Designing a minibinder against Replication factor A protein 3

The target is Replication factor A protein 3 from Microbotryomycetes.

Target sequence: MERPTPRVNSVGLSQMGAGKVVRVVGKVISLDGDYAVLELSDGGQVRVKLSRSANLADTYVEVIGKIDGEGSMSELSSCNMGASIDMPLLEKVTELWAQYPNIFPSENE

Starting binder sequence: DFMKEYDKLYKIVKKEYKIYGEKNKYWSKFFKKLFKILKEIKKDPNFFYLLLIVREDVFDMIKNN

Modelled complex:
Amino acid sequence: MERPTPRVNSVGLSQMGAGKVVRVVGKVISLDGDYAVLELSDGGQVRVKLSRSANLADTYVEVIGKIDGEGSMSELSSCNMGASIDMPLLEKVTELWAQYPNIFPSENE
Amino acid sequence: DFMKEYDKLYKIVKKEYKIYGEKNKYWSKFFKKLFKILKEIKKDPNFFYLLLIVREDVFDMIKNN
Repeated sequence: MERPTPRVNSVGLSQMGAGKVVRVVGKVISLDGDYAVLELSDGGQVRVKLSRSANLADTYVEVIGKIDGEGSMSELSSCNMGASIDMPLLEKVTELWAQYPNIFPSENE
Repeated sequence: DFMKEYDKLYKIVKKEYKIYGEKNKYWSKFFKKLFKILKEIKKDPNFFYLLLIVREDVFDMIKNN
């Protein structure tokens, strides 16, 4: 059975380790042509190396990517998620998934 | 439409609760927390992208269980 790509906050990103593929939702706090910095639901940040196909235009985005280590990841795909997401409520969603790993298995993918 | 999407997701989650939550306390606790989150999402139609995020994760849960 194919396992889903886990949704993580910044704590989960550091715990998963380099090489794992994850999904994050964050607020874009800086953006240049090669990199974006996102603030995640727990207030932590991730630096994202963007692919040439990335088109981040909204304040909030979702990024699926591979963890590079040290709070960074390389984007595999991304999409725009609008002007406003309730990050405290998103953090509750992220925490819920992390509390129930038998429902959302993510390790040793 | 926010309410149409919300109602569809709520029915799916309720069905999965009947399948998994009634026979297992681990799953029952999960669904109780998920229902609380859905109630918060319902309060504000501006949470539409958050609703879609939860919908995607619920569908992933169903496919892998």

All structures and effects described here are a structural model's predictions, plausible but not verified by measurement.

The first variant carries D57→N in helix 3 of the binder, and predicted affinity decreases. The aspartate forms a salt bridge with the target's R7 and a hydrogen bond to its W97. Asparagine lies against target W97 and F104, but gives up the hydrogen bond to W97 and offers R7 only a neutral partner. The two side chains are similar in size, so the charge probably matters. The starting design remains the template, the best design so far, on which each new variant is built.

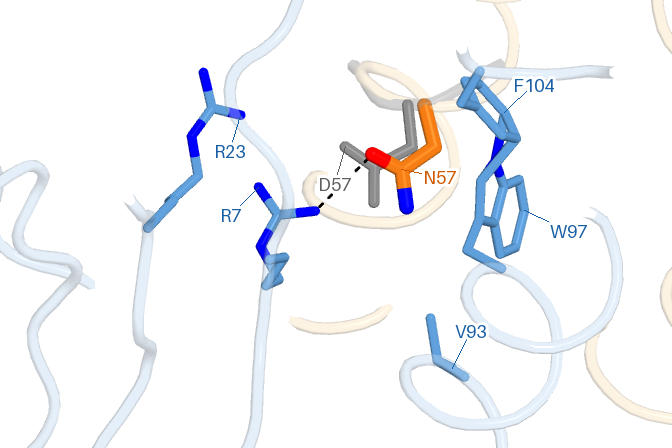
D57→N beside target R7, W97 and F104, with the old side chain in gray, the new one in orange and target residues in blue. The close-ups each come from a single predicted structure, whose polar contacts are dashed; the text follows the consensus of the predictions, so the two can differ.

F47→N, in the loop before binder helix 3, is predicted to boost binding. Phenylalanine rests on the target's D86 and L89, whereas asparagine only grazes them, and binder I53 loses contact with target L90. These lost contacts do not explain the gain, although a small polar residue may suit this loop beside a charged group. This variant becomes the template.

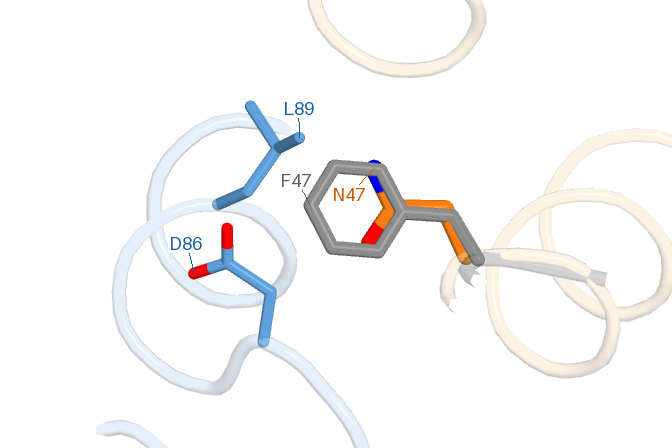
F47→N next to target D86 and L89.

With N64→Q, near the end of helix 3, predicted affinity is essentially unchanged. Both amides sit against the target's P4, so the extra methylene finds no new partner. Binder I41 picks up a contact with target L89, to no evident benefit, and the mutation is not kept.

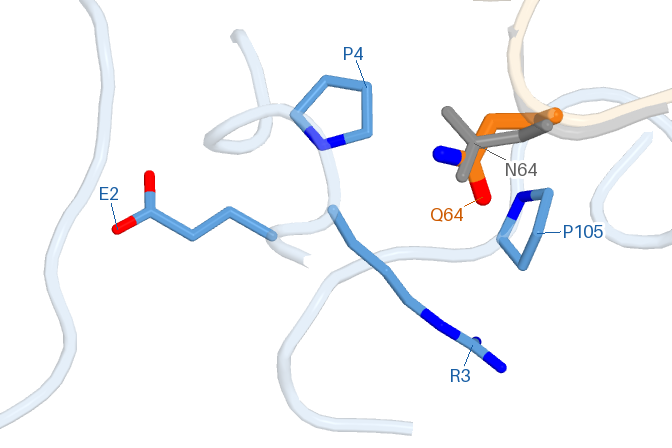
N64→Q with target E2, R3, P4 and P105.

N65→W replaces the binder's last residue and is computed to be about neutral. The hydrogen bond to the backbone of target I103 survives, and tryptophan adds packing on that residue. Meanwhile binder Y26 loses its hydrogen bond to the target's N102 backbone, and binder F30 parts from target F104. Gains and losses may cancel, and the template stays.

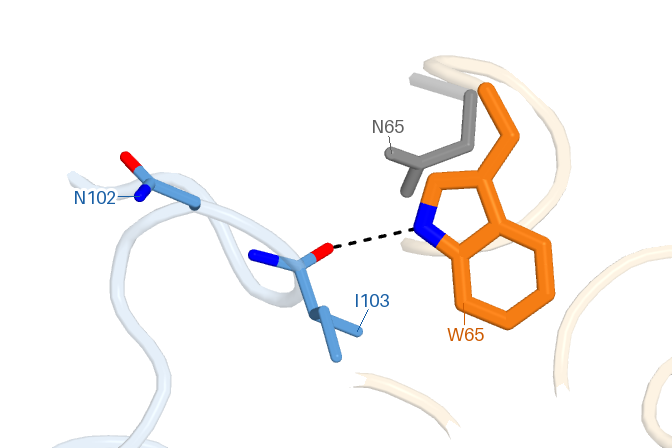
N65→W alongside target N102 and I103.

The next variant combines W27→L, K33→L and L34→M in helix 2 with K63→R in helix 3, and is computed to be unfavorable. Positions 27 and 34 keep their partners, and position 63 has no stable contact either way. Leucine at 33 still covers target L96 and Y100, but cannot make lysine's hydrogen bonds to target Q99 and Y100. Binder Y26 also lets go of the target's N102 and I103. These losses are plausible causes, though no single mutation can be blamed.

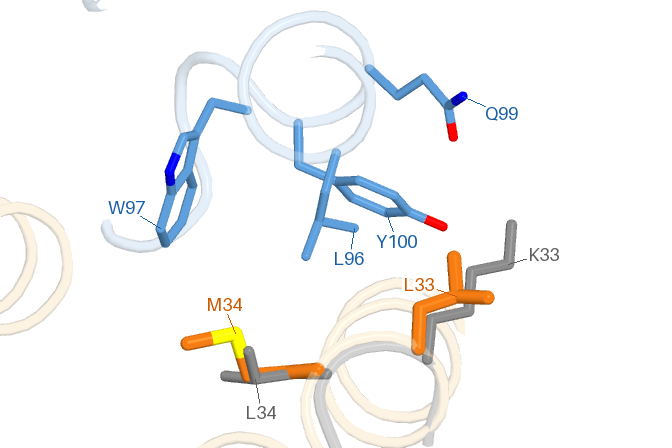
K33→L and L34→M facing target L96, W97, Q99 and Y100.

When L50→I, N64→Q and N65→H are made together, predicted affinity increases. In helix 3, leucine at 50 touches the target's L89 and L90, while isoleucine, which branches closer to the backbone, reaches its I85 and D86 as well. Glutamine at 64 now meets target R3 in addition to P4, and histidine preserves the hydrogen bond to the target's I103 backbone. Binder I53 trades target V25 for L90. A closer fit at 50 is a reasonable explanation, but it is not tested alone. All three mutations enter the template.

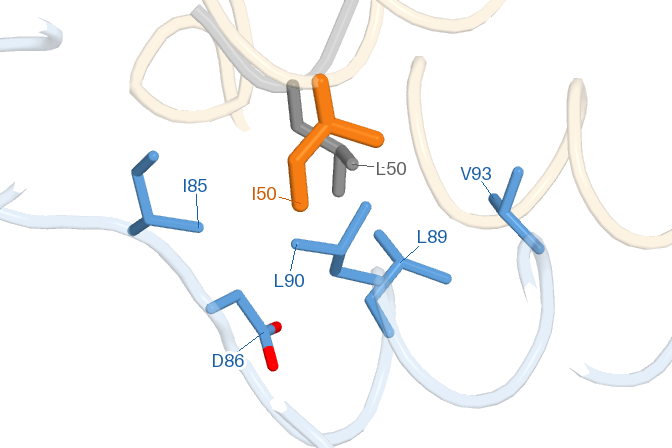
L50→I among target I85, D86, L89 and L90.

W27→I, K29→W, I53→Q and H65→Y are together predicted to diminish binding sharply. In the template, binder W27 lies on target I103, and binder I53 sits against target R7, M81 and L90. The variant cannot be placed reliably on the target, so its contacts are unknown. A polar amide in the largely hydrophobic surroundings of position 53 could be costly, but that is only an inference from the template.

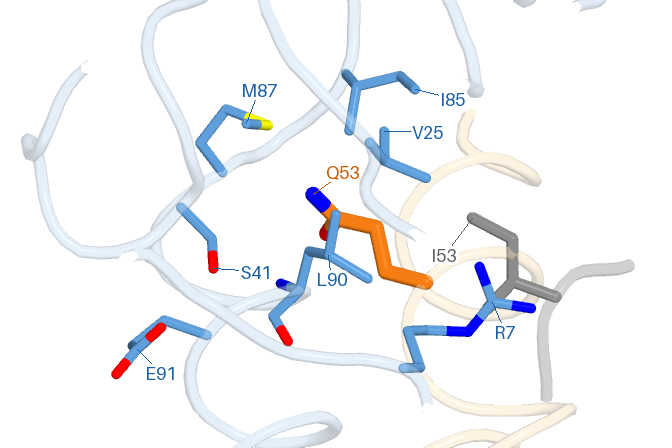
I53→Q near target R7, V25 and L90, with the variant superimposed on the template's pose.

With Y26→H, F30→V and H65→F, predicted affinity decreases steeply. F30, in binder helix 2, fits into a hydrophobic cluster made of the target's L96, W97, Y100, I103 and F104, of which the short valine reaches only Y100. Histidine at 26 likewise keeps only target Y100, giving up tyrosine's packing and hydrogen bonding along the target's N102–I103 loop. Phenylalanine at 65 finds no lasting partner. All three mutations loosen the hold on the same loop, and they may share the cost.

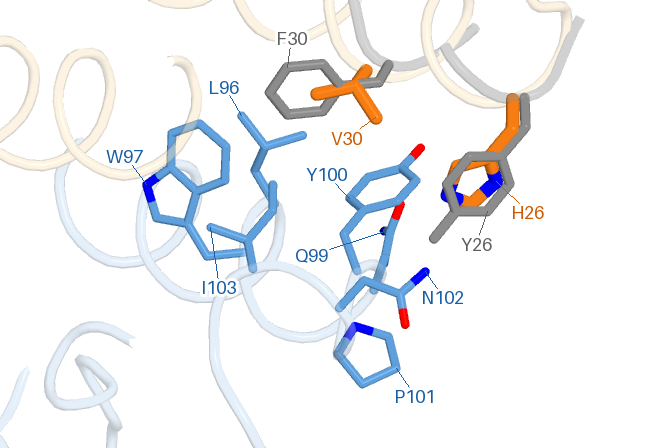
F30→V and Y26→H opposite target L96, W97, Y100, N102 and I103.

The combination of F30→D, I37→W and D57→E is computed to be strongly unfavorable. Aspartate at 30 makes hydrogen bonds to the target's N102 and I103 but leaves its L96, W97 and F104, and binder Y26 loses target Y100 and N102. Tryptophan at 37 adds target L89, while glutamate at 57 keeps the salt bridge to target R7 without the hydrogen bond to W97. New polar bonds seem a poor exchange for a ring that fills a hydrophobic site, though the other mutations may contribute.

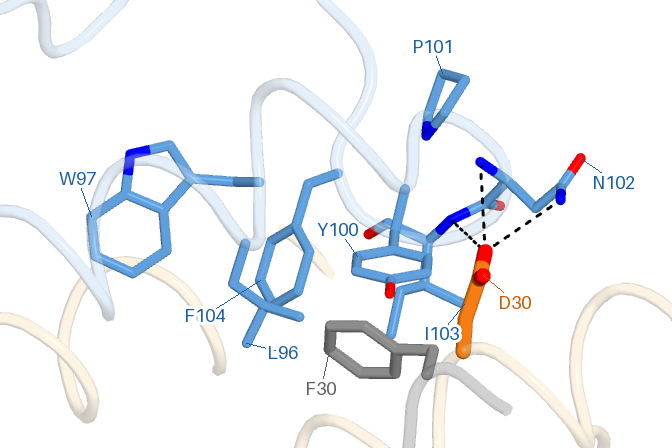
F30→D amid target L96, W97, Y100, N102, I103 and F104.

Three mutations in helix 3, I50→V, V54→T and D60→H, bring a large decrease in predicted affinity. Valine at 50, a carbon smaller than isoleucine, retains only target L89. Threonine at 54 puts a hydroxyl where a methyl was and scarcely reaches target V93. Histidine at 60 stays on target P4 without the salt bridge to R23. The binder also shifts on the target, which suggests that the nonpolar side chains at 50 and 54 help to seat it.

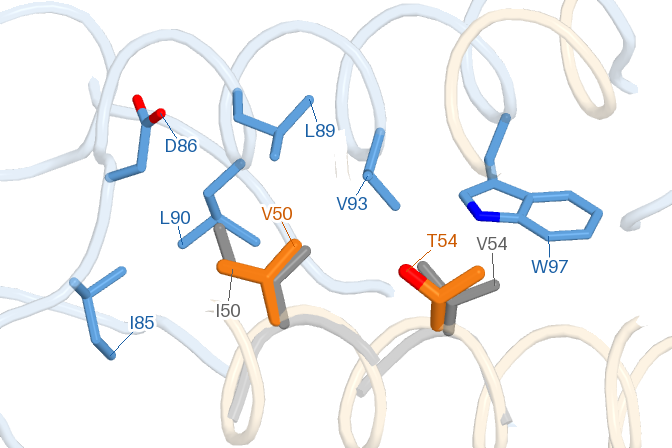
I50→V and V54→T with target I85, L89, L90 and V93.

N47→E, Y49→W and D57→E are jointly predicted to diminish binding. Glutamate at 47 hydrogen-bonds to the backbone of target D86, but brings a negative charge close to that residue's own. Tryptophan at 49 gains a hydrogen bond to the target's M81 backbone and loses contact with its G82. Glutamate at 57 again lacks the hydrogen bond to target W97, and binder D60 loses its salt bridge to target R23. Repulsion and the lost bonds may outweigh the additions.

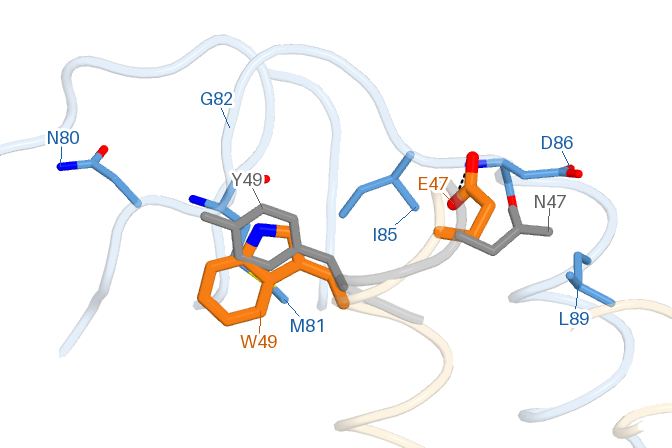
Y49→W and N47→E by target M81, G82, I85 and D86.

For F30→T, Y49→F and E56→Q, the computed effect is very unfavorable. Phenylalanine at 49 preserves tyrosine's contacts, which makes it the least likely cause. Threonine at 30, like valine earlier, touches only target Y100, and binder Y26 comes away from target N102 and I103. Neutral glutamine at 56 forfeits the salt bridges to target R7 and R23. Hydrophobic packing and charge pairing are lost at once, so their shares cannot be separated.

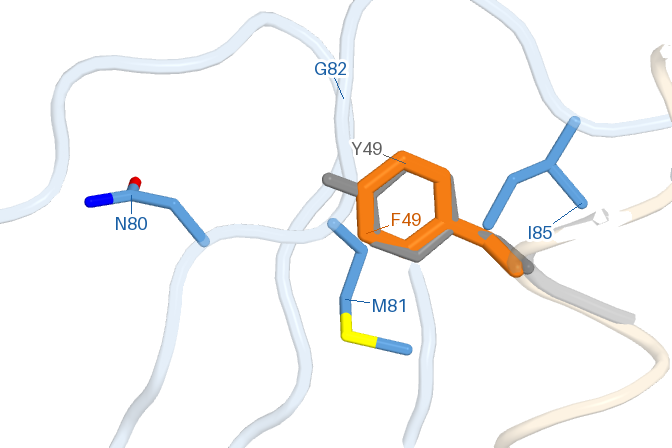
Y49→F beside target M81, G82 and I85.

D60→N alone leaves predicted affinity about where it was. Asparagine still rests on the target's P4, but the salt bridge to its R23 is gone. The same substitution is unfavorable at binder position 57, so salt bridges are not all worth the same, and this one appears dispensable. The template keeps D60.

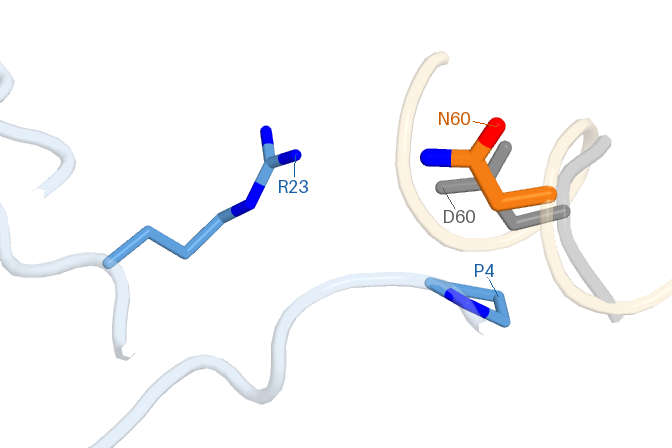
D60→N with target P4 and R23.

At the same position, D60→F is predicted to diminish binding greatly. The ring keeps target P4 and extends to target F104 and P105. Elsewhere, binder F30, L34 and Y49 lose target F104, W97 and G82, respectively. Since asparagine drops the salt bridge without penalty, the likelier problem is bulk: the new ring may disturb packing that matters more than the contacts it adds.

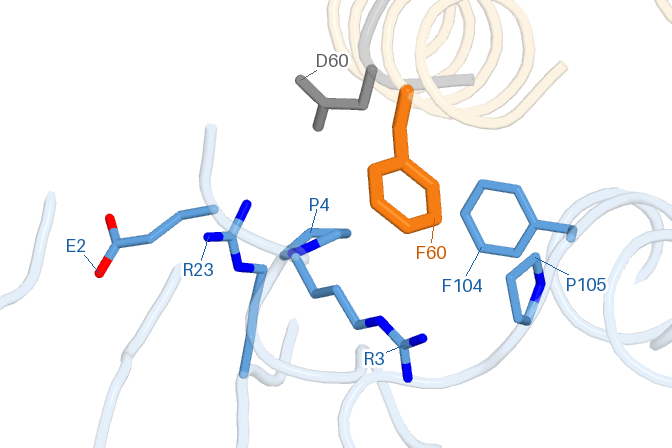
D60→F near target P4, R23, F104 and P105.

A variant with I37→F, E56→R and H65→L shows a steep decrease in predicted affinity. Phenylalanine at 37 gains target L89 but loses L96, a target residue that binder F30 and L34 also cease to touch. Arginine at 56 pairs with the target's E62, yet sits close to its positive R23 and gives up glutamate's salt bridges. Leucine at 65 loses the hydrogen bond to the target's I103 backbone. Any of these changes could contribute.

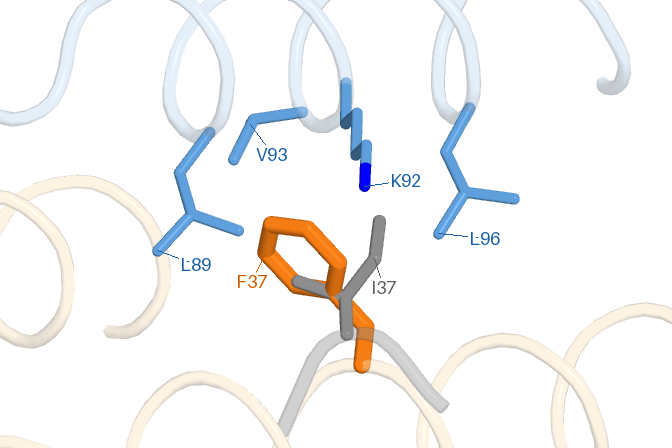
I37→F against target L89, K92, V93 and L96.

K29→E, Y49→K, D60→N and Q64→W together are computed to be favorable. Where glutamine at 64 touches target R3 and P4, the broad indole also covers target M1, E2 and P105, and the neighboring binder K63 now reaches M1. Lysine at 49 keeps target M81 and I85, presumably through its aliphatic stem, and position 29 still only brushes target Y100. Binder positions 60 and 56 lose their salt bridges to target R23 and R7, respectively. The wider packing at 64 is a plausible, though unisolated, source of the gain. The template takes all four mutations.

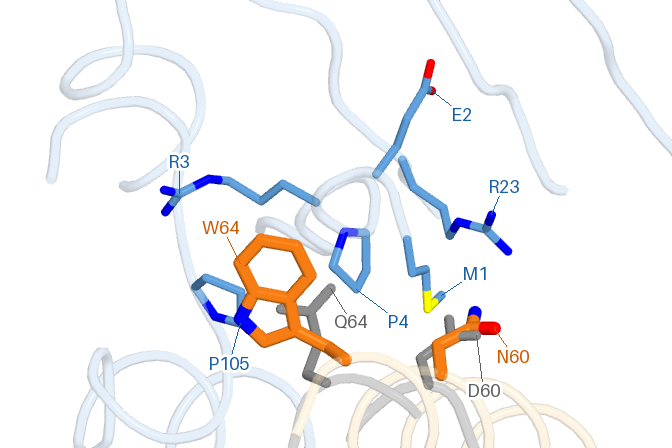
Q64→W and D60→N with target M1, E2, R3, P4, R23 and P105.

Introducing N47→D, K49→R and E56→M decreases predicted affinity. Aspartate at 47 bonds to the backbone of target D86 while bringing like charges together, much as glutamate does. Arginine at 49 adds a hydrogen bond to the target's M81 backbone. Methionine at 56 has no steady partner in place of target R23, and binder I50 slips off target I85 and D86. Here too, added backbone hydrogen bonds seem unable to pay for poorer charge matching and packing.

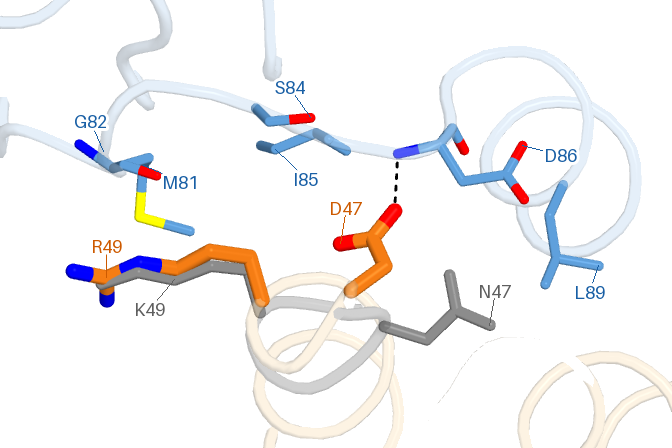
K49→R and N47→D alongside target M81, I85 and D86.

The set N47→H, K49→Y, I50→L and W64→N is predicted to diminish binding. Histidine at 47 hydrogen-bonds to target D86, and tyrosine at 49 recovers target G82. Leucine at 50, however, gives up target I85 and D86, and asparagine at 64 holds only target P4. Binder K63 and H65 also lose their links to the target's M1 and I103 backbone. The result is consistent with useful packing by binder I50 and W64, without distinguishing between them.

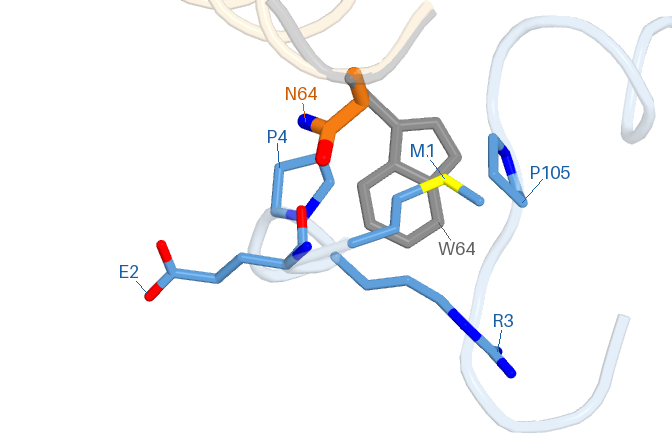
W64→N next to target M1, E2, R3, P4 and P105.

K49→Y by itself makes no appreciable difference to predicted affinity. Both side chains lie on the target's M81 and I85, and tyrosine's extra contact with its G82 seems to count for little. Exchanging these two residues therefore probably explains neither the gain when lysine arrives nor the loss in the preceding variant. The template retains K49.

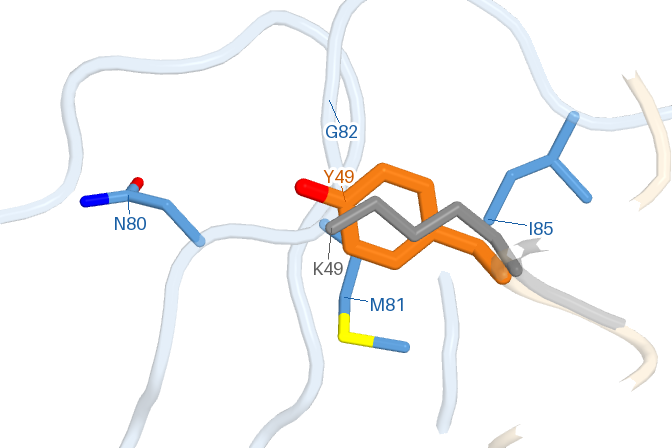
K49→Y by target M81, G82 and I85.

The best design overall is this template, which differs from the start by K29→E, F47→N, Y49→K, L50→I, D60→N, N64→W and N65→H. Its predicted affinity is much higher than that of the starting design, and its interface is modelled with confidence.

Final binder sequence: DFMKEYDKLYKIVKKEYKIYGEKNKYWSEFFKKLFKILKEIKKDPNNFKILLIVREDVFNMIKWH

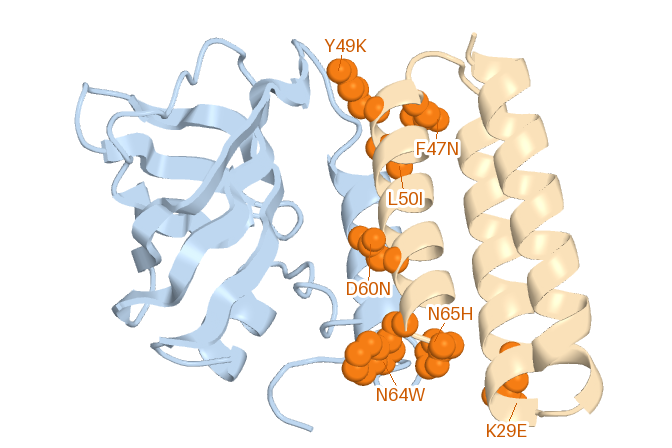
The final complex, with the target in pale blue, the binder in pale orange and side chains that differ from the start as orange spheres.

Against this target, the predictions favor a binder that covers the hydrophobic surface running from target L89 to F104. On binder helix 2, this means a large aromatic at 30, supported by Y26 and K33, which both pack and hydrogen-bond, and by aliphatic L34 and I37. On helix 3, it means branched nonpolar side chains: I50, I53 and V54. Most of these preferences are inferred from mutations made in combination.

Beside that surface, the predictions favor aspartate at binder position 57, paired with target R7 and W97, and probably glutamate at 56, facing target R23. Tryptophan at 64 appears to suit the target's N-terminus and P105, and asparagine is preferred to phenylalanine at 47. Binder position 49 accepts lysine or tyrosine, and 60 accepts aspartate or asparagine. The predictions argue against removing the charge at 57 or placing a bulky phenyl ring at 60. With less certainty about individual causes, they also discourage small or polar residues at 30, polar ones at 53 and 54, and an acid at 47 next to the target's D86.